# Editing an antibody against an Arcobacteraceae DNA-binding protein

A tyrosine, with its broad aromatic ring and polar tip, sits on a strand of our target, a DNA-binding protein from Arcobacteraceae. The binder is an antibody Fv.

Target sequence: MSLVDISSINLIPKLVDEIKSLKSEVLELKQQLKPNYDLSKRAGVMKYLNISDSTVAKYIKEGTFKQGYHYYRELKGSKSIIRFVSGAIEEFKNQRMRK

Starting antibody: VH: QVQLVQSGAEVKKPGSSVKVSCKASGGTLSNYAVGWVRQAPGQGLEWVGSVLPISGTTNYARKFQGRVTITADKSSNIAYMELTSLRFEDTAVYYCARAKKAFIDPSGKFFEIGMGVWGQGTTVTVSS VL: QSALTQPPSASGSPGQSVTISCTGTYNDIGQYYFVSWYQQHAGKVPKLMIFEGNKRPSGVPDRFSGSKSGNTASLTVSGLQAEDEADYYCSSTDRSLRSQVFGGGTKLTVL

In silico complex, binder last:
Amino acid sequence: MSLVDISSINLIPKLVDEIKSLKSEVLELKQQLKPNYDLSKRAGVMKYLNISDSTVAKYIKEGTFKQGYHYYRELKGSKSIIRFVSGAIEEFKNQRMRK
Amino acid sequence: QVQLVQSGAEVKKPGSSVKVSCKASGGTLSNYAVGWVRQAPGQGLEWVGSVLPISGTTNYARKFQGRVTITADKSSNIAYMELTSLRFEDTAVYYCARAKKAFIDPSGKFFEIGMGVWGQGTTVTVSS
Amino acid sequence: QSALTQPPSASGSPGQSVTISCTGTYNDIGQYYFVSWYQQHAGKVPKLMIFEGNKRPSGVPDRFSGSKSGNTASLTVSGLQAEDEADYYCSSTDRSLRSQVFGGGTKLTVL
């Protein structure tokens, strides 16, 4: 003889809601665990785009990376260093993925 | 710690000029952009312009072009903002601020981000 | 010139999270790394809370965070405290004009 606890059926909507909430929280945590490369720096751009240092240099030299759009020079005392614009680098990756 | 100390409050008549100073102590201005931001009574923040002291290069908001002059004396660690042809609507607190970062191009033009250190503000009142 | 739109007010109870939005209309606020956020208590000078979209200056609590979705930058204040009651301004850099633009400000009330 088997008994079915009908009161547990009343909990199904609550369980579904909790499962949806947990799924949302897991997705948020997964986003937080993704590598967050510092796209303002050359090394971060290399890792994010999976390209070599020589490829970054090539993109700068040939104008694939444009000064004033993909990168700027940050003033550091008497010197300047290249700083990439993360939004432009993200856009660049997304455009390459579409093609 | 860097502090920015501004010159005192001014009461001016329409059509006149005002020059506000901003002196840094405990640090330097020469390697940083210095911006000027104003706030009219009960209003929000409004950018007026900026200077990069090491080069003397300036940027001005279009609204103030032609009647604002921003300068810096990197040896004395002082920046200045002069606003001419004053109007009643120029009544505001004028702040100087030192930016966290500045970016330059080969032509010497610049822009800045992150106004990290602020002066105490200088109240300019334009009344007849 | 670009305009930045913020809600005029926001509110929350102590311990809650509040998000303040900053949306561009005709320009590229999606240049996330050129967005800054400022806090201003009544009668006080502004204080930089976030720059480069999501970076906190030294001394700013980690309960303040910056984020982006599309053409909207957001400031989130978690673990809301009474001292967070202030006006909050976003700003963005127009890189082509070399100019700064501020949003209209948001008055945050702690209930």
């Amino acid at each position: 003889m088997s008994l079915v606890d009908i009161s547990s059926i009343n909990l199904i909507p609550k369980l579904v809601d909790e499962i949806k909430s947990l799924k949302s929280e897991v997705l948020e945590l997964k986003q937080q665990l993704k590598p967050n490369y510092d796209l303002s720096k050359r090394a971060g751009v290399m890792k994010y785009l999976n390209i070599s240092d020589s490829t970054v240099a090539k993109y700068i030299k040939e104008g694939t990376f444009k000064q004033g759009y993909h990168y700027y020079r940050e003033l550091k005392g008497s010197k300047s260093i290249i700083r990439f614009v993360s939004g432009a680098i993200e856009e660049f990756k997304n455009q390459r993925m579409r093609k | 710690q860097v502090q920015l100390v501004q010159s005192g409050a001014e009461v001016k008549k329409p059509g006149s000029s005002v020059k506000v100073s901003c002196k840094a102590s405990g640090g330097t201005l020469s390697n940083y952009a210095v911006g000027w931001v104003r706030q009219a009574p009960g209003q929000g923040l409004e950018w007026v312009g900026s200077v990069l002291p090491i080069s003397g290069t300036t940027n001005y908001a279009r609204k103030f072009q032609g009647r604002v002059t921003i300068t810096a004396d990197k040896s004395s660690n002082i920046a200045y903002m002069e606003l001419t042809s004053l109007r009643f609507e120029d009544t505001a607190v004028y702040y100087c601020a030192r930016a966290k970062k500045a970016f330059i191009d080969p032509s010497g033009k610049f822009f800045e981000i992150g106004m990290g250190v602020w002066g105490q503000g200088t109240t300019v009142t334009v009344s007849s | 010139q670009s305009a930045l739109t913020q809600p005029p007010s926001a509110s929350g109870s102590p311990g809650q999270s509040v998000t303040i939005s900053c949306t561009g209309t005709y320009n590229d606020i999606g240049q996330y790394y050129f967005v800054s956020w400022y806090q201003q208590h009544a009668g006080k000078v502004p204080k930089l809370m976030i720059f480069e979209g999501n970076k906190r200056p030294s001394g700013v609590p980690d309960r303040f965070s910056g984020s982006k979705s599309g053409n909207t930058a957001s400031l989130t204040v978690s673990g809301l405290q009474a001292e967070d009651e202030a006006d909050y301004y976003c700003s963005s850099t127009d890189r082509s004009l070399r100019s700064q633009v501020f949003g209209g400000g948001t008055k945050l009330t702690v209930l």

That tyrosine is Y72. Antibody residues are always marked heavy or light, and unmarked residues belong to the target. Numbering runs sequentially along each chain, following no antibody scheme. Every structure and every effect on binding here comes from computation, not experiment. Each variant is compared with the parent sequence, the best design up to that point, and its edits are kept only if it does better.

## 1. Heavy 111 and light 34

Suppose heavy F111→W and light F34→Y are present: is the antibody a poorer binder? Yes, it is predicted to be poorer. One edit enlarges a ring in CDR-H3, and the other adds a hydroxyl in CDR-L1. Neither parent nor variant can be placed reliably on the target, so contacts offer no explanation.

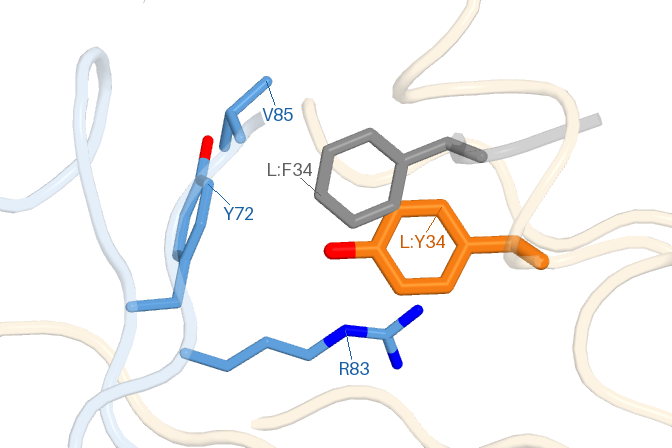
Light F34→Y is shown with the old side chain in gray, the new one in orange, and target Y72, R83 and V85 in blue. Here and below, any dashes link polar atoms that lie close in one sampled model; the description keeps to bonds found in a majority of the models.

## 2. Heavy 105

Is heavy D105→S a gain or a loss for binding, in your view? Seemingly neither; the prediction is a wash. Removing this negative charge from CDR-H3 leaves the antibody still without a dependable placement.

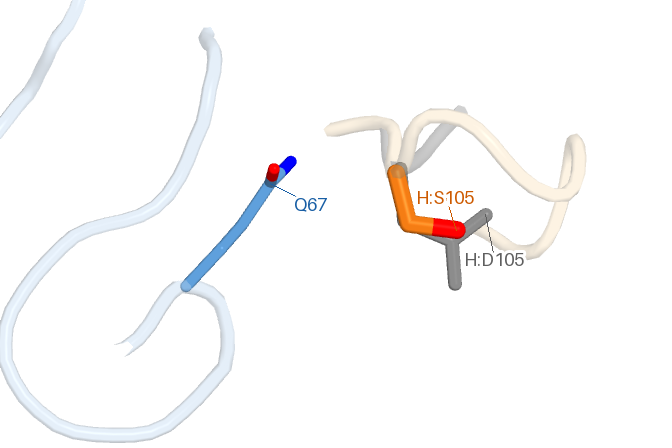
Heavy D105→S is shown with target Q67.

## 3. Heavy 104

Does heavy I104→E weaken or strengthen the grip on the target? It strengthens the predicted grip, and a credible pose emerges. Heavy E104, in CDR-H3, hydrogen-bonds backbone to backbone with R73, forms a salt bridge with the same arginine and rests against L75. Isoleucine cannot pair with a charge, so the carboxylate probably helps align the loop along this strand. The edit joins the parent sequence.

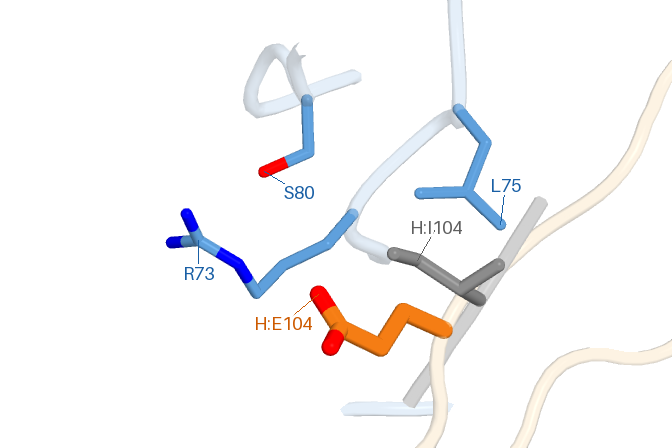
Heavy I104→E is shown with target R73, L75 and S80.

## 4. Light 55

Light K55→R would impair recognition of the target: true? Not true; modelled recognition stays steady. Lysine and arginine are both positive, and either only grazes S86 from CDR-L2, so little seems to be at stake. The parent keeps lysine.

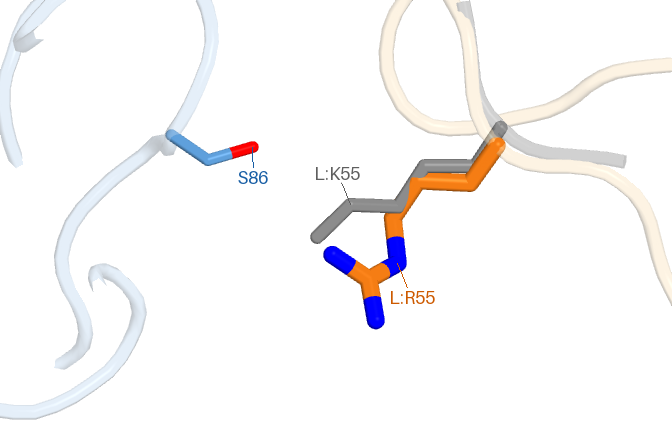
Light K55→R appears with target S86.

## 5. Heavy 53 and light 31

Would heavy P53→V with light Q31→R disrupt binding? Yes, predicted binding suffers. Heavy 53, in CDR-H2, has no lasting contact either way. In CDR-L1, the glutamine brushes G68 and Y69, whereas the arginine leans on Y69.

The antibody also shifts. Heavy F103 gains contact with R73 and E74, but heavy A102 loses its packing against L75, heavy I113 leaves Y72, and heavy K101 gives up a hydrogen bond to Y72 and nears the similarly charged R83. These costs may outweigh the gains.

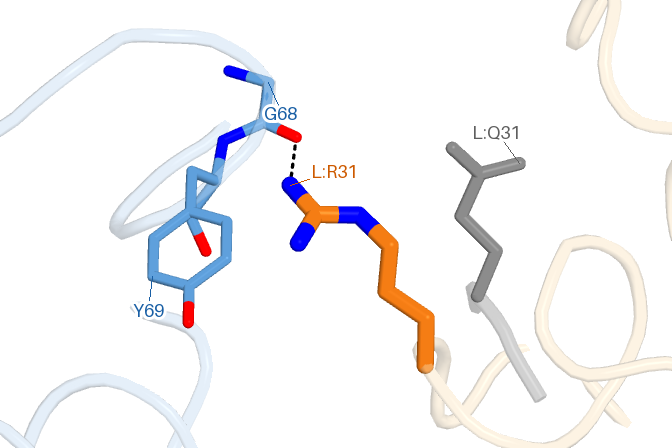
Light Q31→R appears with target G68 and Y69, the old binder laid onto the new pose.

## 6. Heavy 101 and light 34

Suppose we introduce heavy K101→L and light F34→W: does the binder become poorer? Yes, a poorer one is predicted. Heavy K101, in CDR-H3, hydrogen-bonds to Y72 and lies against E74, while leucine meets R83 instead. The larger ring at light 34 keeps Y72 but loses G68. Removing a positive, hydrogen-bonding group beside E74 may hurt, as may the added bulk, and this pair cannot separate the two.

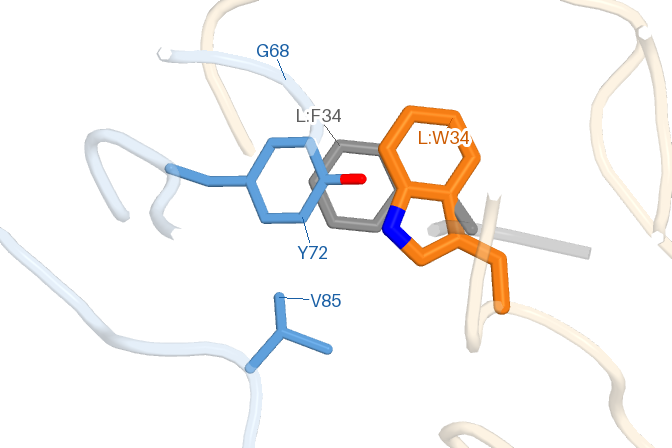
Light F34→W is drawn with target G68, Y72 and V85.

## 7. Heavy 106 and light 32

Would you call heavy P106→N with light Y32→F a gain or a loss? Seemingly a loss in computed binding. Heavy 106 still meets Q67, but light 32, stripped of its hydroxyl, lets go of G68. The antibody moves, and heavy I54 parts from G77. Either the hydroxyl or proline's stiffening of CDR-H3 could be supporting the parent's arrangement.

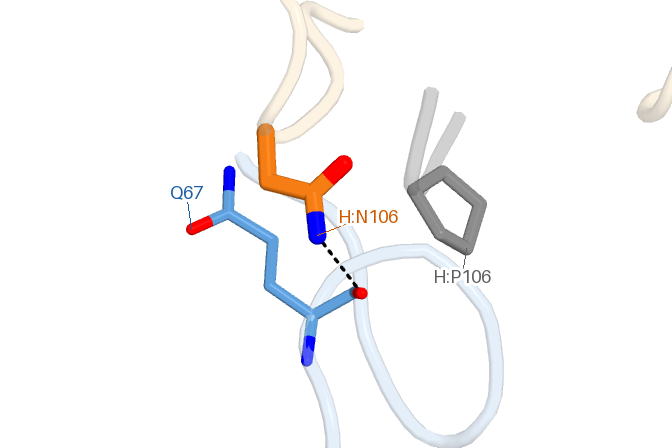
Heavy P106→N appears with target Q67, the old binder laid onto the new pose.

## 8. Heavy 102 and light 33

Do heavy A102→T and light Y33→E weaken or strengthen the grip? They weaken it in the model. The branched threonine keeps alanine's backbone hydrogen bond with L75 but not its packing. Light Y33 lies across Y69, V85, G87 and A88, whereas glutamate merely skims S86 in a shifted pose. A charge probably suits that largely nonpolar patch badly, though threonine may share the blame.

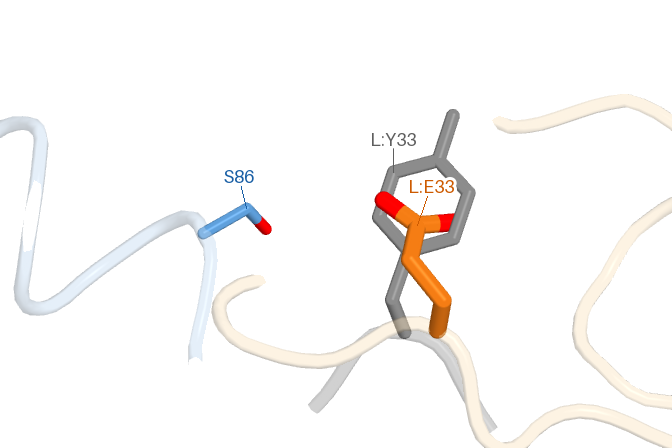
Light Y33→E appears with target S86, the old binder laid onto the new pose.

## 9. Heavy 104 and heavy 109

Heavy E104→L with heavy K109→R would impair recognition: true? True, predicted recognition is impaired, and the placement becomes uncertain again. Heavy K109 has no persistent contact in the parent, so suspicion falls on the leucine. Like the original isoleucine, it cannot form a salt bridge with R73.

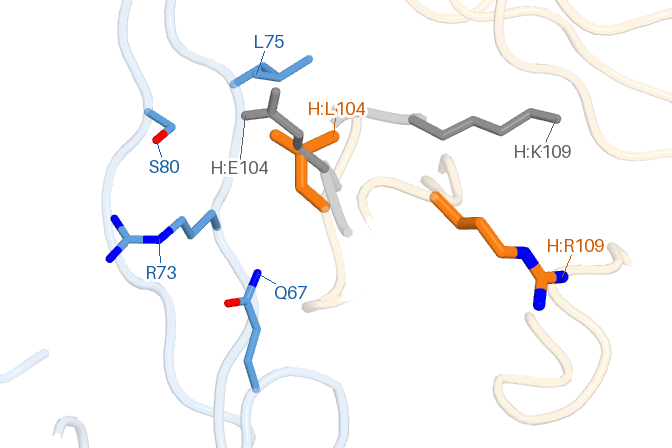
Heavy E104→L and heavy K109→R are drawn with target Q67, R73, L75 and S80.

## 10. Light 31

Would light Q31→R alone disrupt binding? Yes, computed binding worsens. Locally the arginine looks attractive, replacing glancing contacts with hydrogen bonds to the backbones of Y69 and G87 and packing against Y69, G87 and A88.

Yet the antibody moves much as in variant 5: heavy K101 loses its bond to Y72 and approaches R83, and heavy A102 loses its packing against L75. Heavy I54 also leaves G77. The light chain's gain seems to come at the heavy chain's expense.

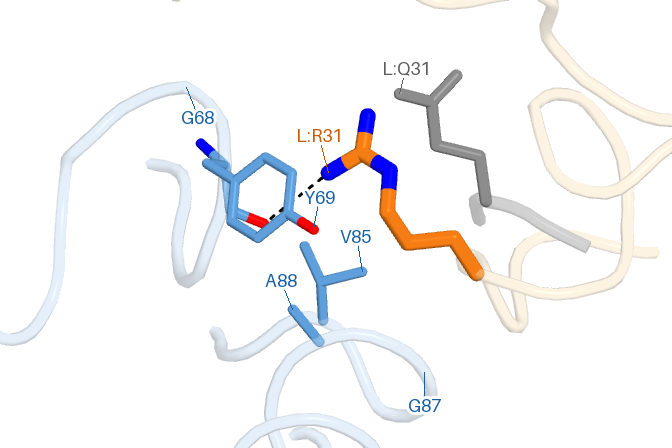
Light Q31→R appears with target G68, Y69, V85, G87 and A88, the old binder laid onto the new pose.

## 11. Light 55 and light 98

Suppose light K55→R and light R98→G are present: is the binder poorer? No, it is predicted to be about as good as before. Light 55 loses only a faint touch on S86, and light 98, in CDR-L3, has no regular contact in either form. Both seem peripheral, and neither edit is kept.

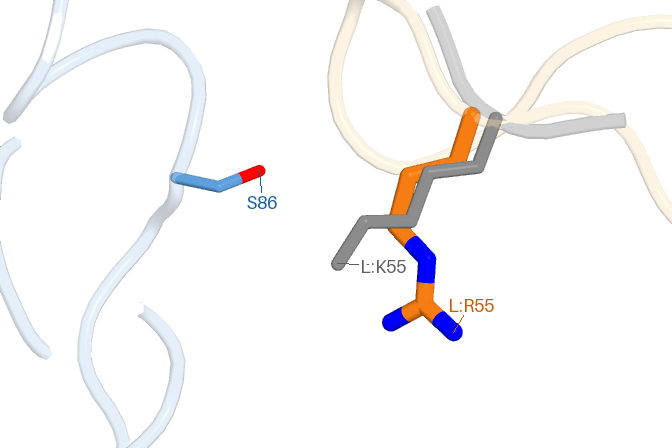
Light K55→R is shown with target S86.

## 12. Heavy 104

Is heavy E104→R a gain or a loss for binding, would you say? Seemingly a large loss, by the prediction. The glutamate's contacts with R73 and L75 give way to a complex with no trustworthy arrangement. Arginine would put a positive charge beside R73, so repulsion is the likely cause. Together with the isoleucine and leucine results, this argues for an acid here.

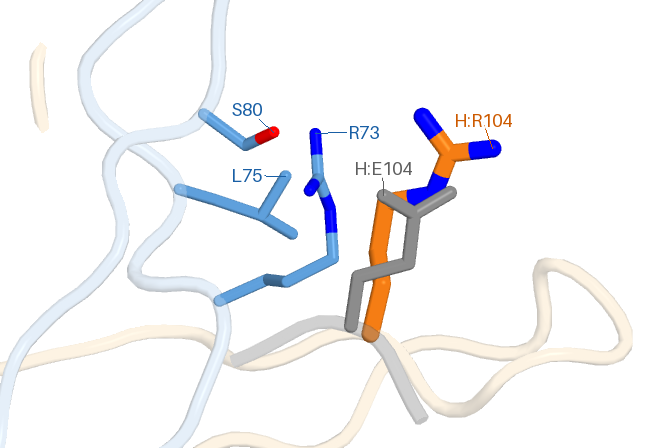
Heavy E104→R appears with target R73, L75 and S80, the variant laid onto the earlier design's pose.

## 13. Light 33

Does light Y33→F weaken or strengthen the grip? Neither; the modelled grip is essentially unchanged. The pose does move, and phenylalanine only brushes R83 and V85 where tyrosine covers Y69, V85, G87 and A88. New packing of heavy F103 against R73 and E74 might compensate, but it also appears in poorer variants, so contacts do not fully explain the tie. Tyrosine stays.

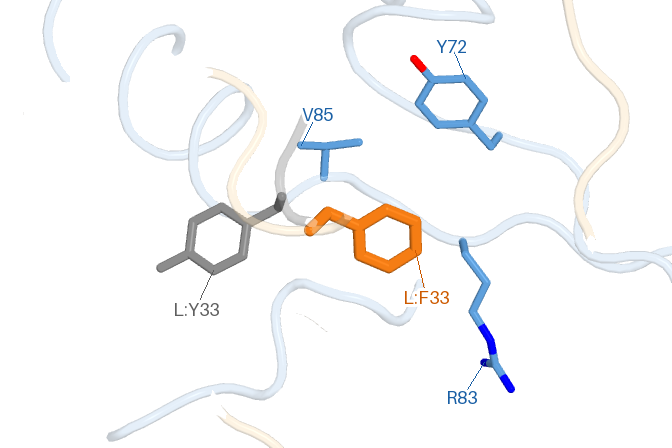
Light Y33→F appears with target Y72, R83 and V85, the old binder laid onto the new pose.

## 14. Heavy 105

Heavy D105→Y would impair recognition: true? Not true; predicted recognition holds steady. Aspartate grazes Q67, and tyrosine grazes Q67 and Y72. As the antibody shifts, heavy F103 gains E74 and R83 while heavy I113 loses Y72. With serine also neutral earlier, this position looks tolerant, and the parent is unchanged.

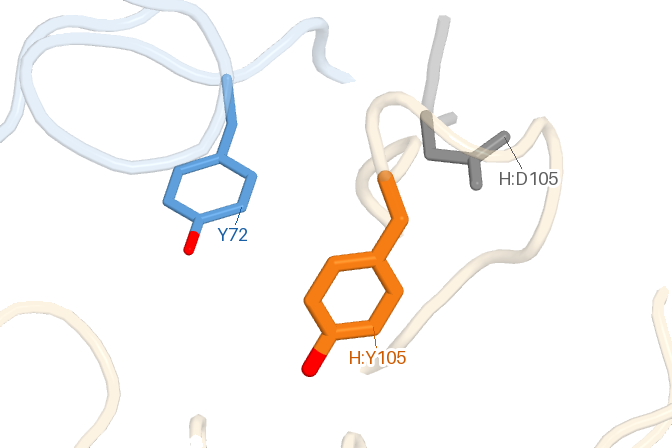
Heavy D105→Y is drawn with target Y72.

## 15. Heavy 102 and heavy 113

Would heavy A102→P with heavy I113→H disrupt binding? Yes, predicted binding is severely disrupted, and no reliable pose remains. Proline lacks an amide hydrogen and constrains the backbone, which could break the hydrogen bond between heavy A102 and L75. Histidine puts a more polar group where heavy I113, also in CDR-H3, presses on Y72. Either or both could be responsible.

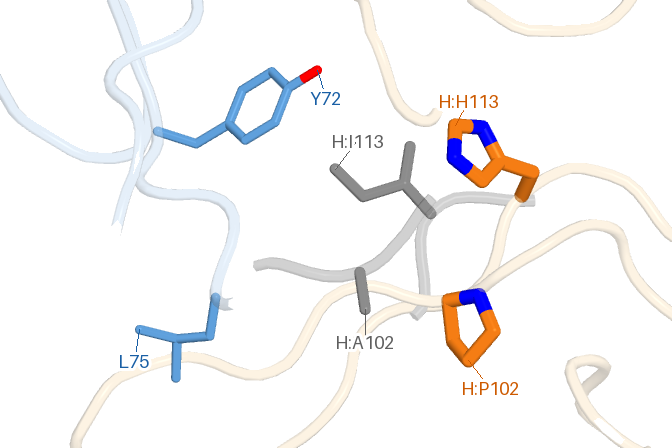
Heavy A102→P and heavy I113→H are drawn with target Y72 and L75.

## 16. Light 52 and light 93

Suppose we introduce light E52→L and light T93→P: does the binder become poorer? No, a better one is predicted. In CDR-L2, leucine packs against Y72 where glutamate offers a hydrogen bond. Heavy K101 meanwhile trades its own bond to Y72 for a salt bridge with E74.

The tyrosine may prefer nonpolar company, leaving the lysine to a charged partner. Light 93, in CDR-L3, makes no stable target contact, but proline could help by shaping the loop. Both edits enter the parent sequence.

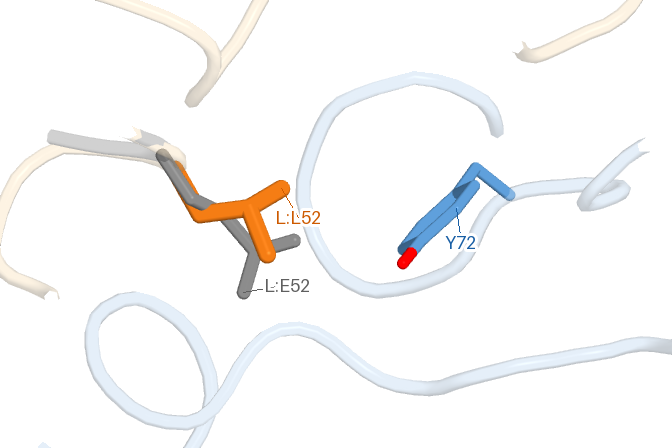
Light E52→L is shown with target Y72.

## 17. Light 31 and light 34

Do you expect a gain or a loss from light Q31→R with light F34→L? Seemingly a gain in predicted binding. The arginine replaces faint contacts along Q67, G68 and Y69 with a hydrogen bond to the backbone of Q67. The smaller leucine keeps G68 and releases Y72.

The same arginine hurts in variant 10, but here it finds a different partner without displacing the antibody. The leucine may make room for this, or the edits from variant 16 may steady the pose. Both new edits are carried forward.

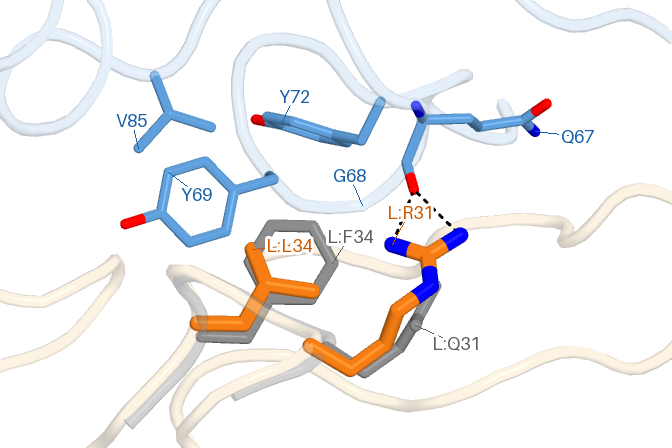
Light F34→L and light Q31→R appear with target Q67, G68, Y69, Y72 and V85.

## 18. Light 33 and light 54

Do light Y33→H and light N54→K weaken or strengthen the grip? They weaken the predicted grip greatly. Histidine retains tyrosine's backbone hydrogen bond with G68 and its packing against Y69, V85, G87 and A88. In CDR-L2, lysine turns slight contacts with S86, G87 and E90 into a salt bridge with E90. These contacts do not explain the loss, though burying more polar groups could be costly. Neither edit is kept.

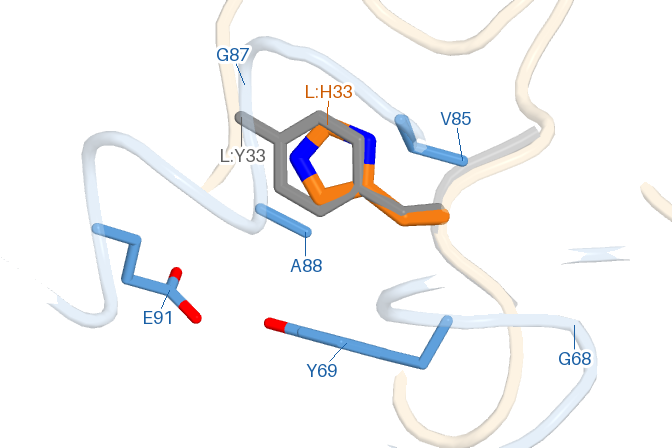
Light Y33→H is drawn with target G68, Y69, V85, G87, A88 and E91.

## What this target wants

The best design is variant 17, carrying heavy I104→E and light Q31→R, F34→L, E52→L and T93→P. It is predicted to bind far better than the starting antibody, with moderate confidence in the modelled interface.

Final antibody: VH: QVQLVQSGAEVKKPGSSVKVSCKASGGTLSNYAVGWVRQAPGQGLEWVGSVLPISGTTNYARKFQGRVTITADKSSNIAYMELTSLRFEDTAVYYCARAKKAFEDPSGKFFEIGMGVWGQGTTVTVSS VL: QSALTQPPSASGSPGQSVTISCTGTYNDIGRYYLVSWYQQHAGKVPKLMIFLGNKRPSGVPDRFSGSKSGNTASLTVSGLQAEDEADYYCSSPDRSLRSQVFGGGTKLTVL

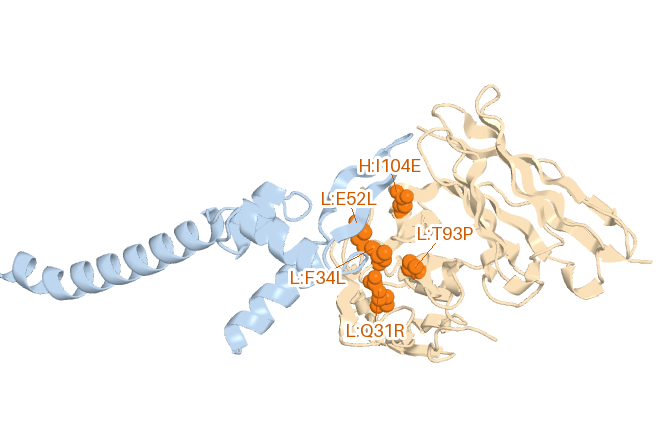
The whole final complex shows the target in pale blue, the binder in pale orange, and side chains that differ from the start as orange spheres.

The predictions favor a CDR-H3 that pairs its backbone with the target strand, heavy A102 with L75 and heavy E104 with R73. An acid at heavy 104 has the clearest support, although its salt bridge is not evident in the final model, where it adds a backbone hydrogen bond to Q67. Paired edits suggest keeping heavy 102 small and heavy 101 positive, facing E74.

Around Y72, the favored side chains are nonpolar: heavy F103, heavy I113 and light L52. CDR-L1 covers the neighboring loop, with light Y32 and light L34 against G68 and the ring of light Y33 across Y69, V85, G87 and A88. Phenylalanine is tolerated at light 33, while arginine at light 31 is favored only alongside the other retained light-chain edits.

The predictions argue against a positive or aliphatic residue at heavy 104. Less certainly, since the edits come in pairs, they disfavor proline or threonine at heavy 102, histidine at heavy 113, glutamate or histidine at light 33, and lysine at light 54. They also caution against new local contacts that pull CDR-H3 out of its fit along the strand.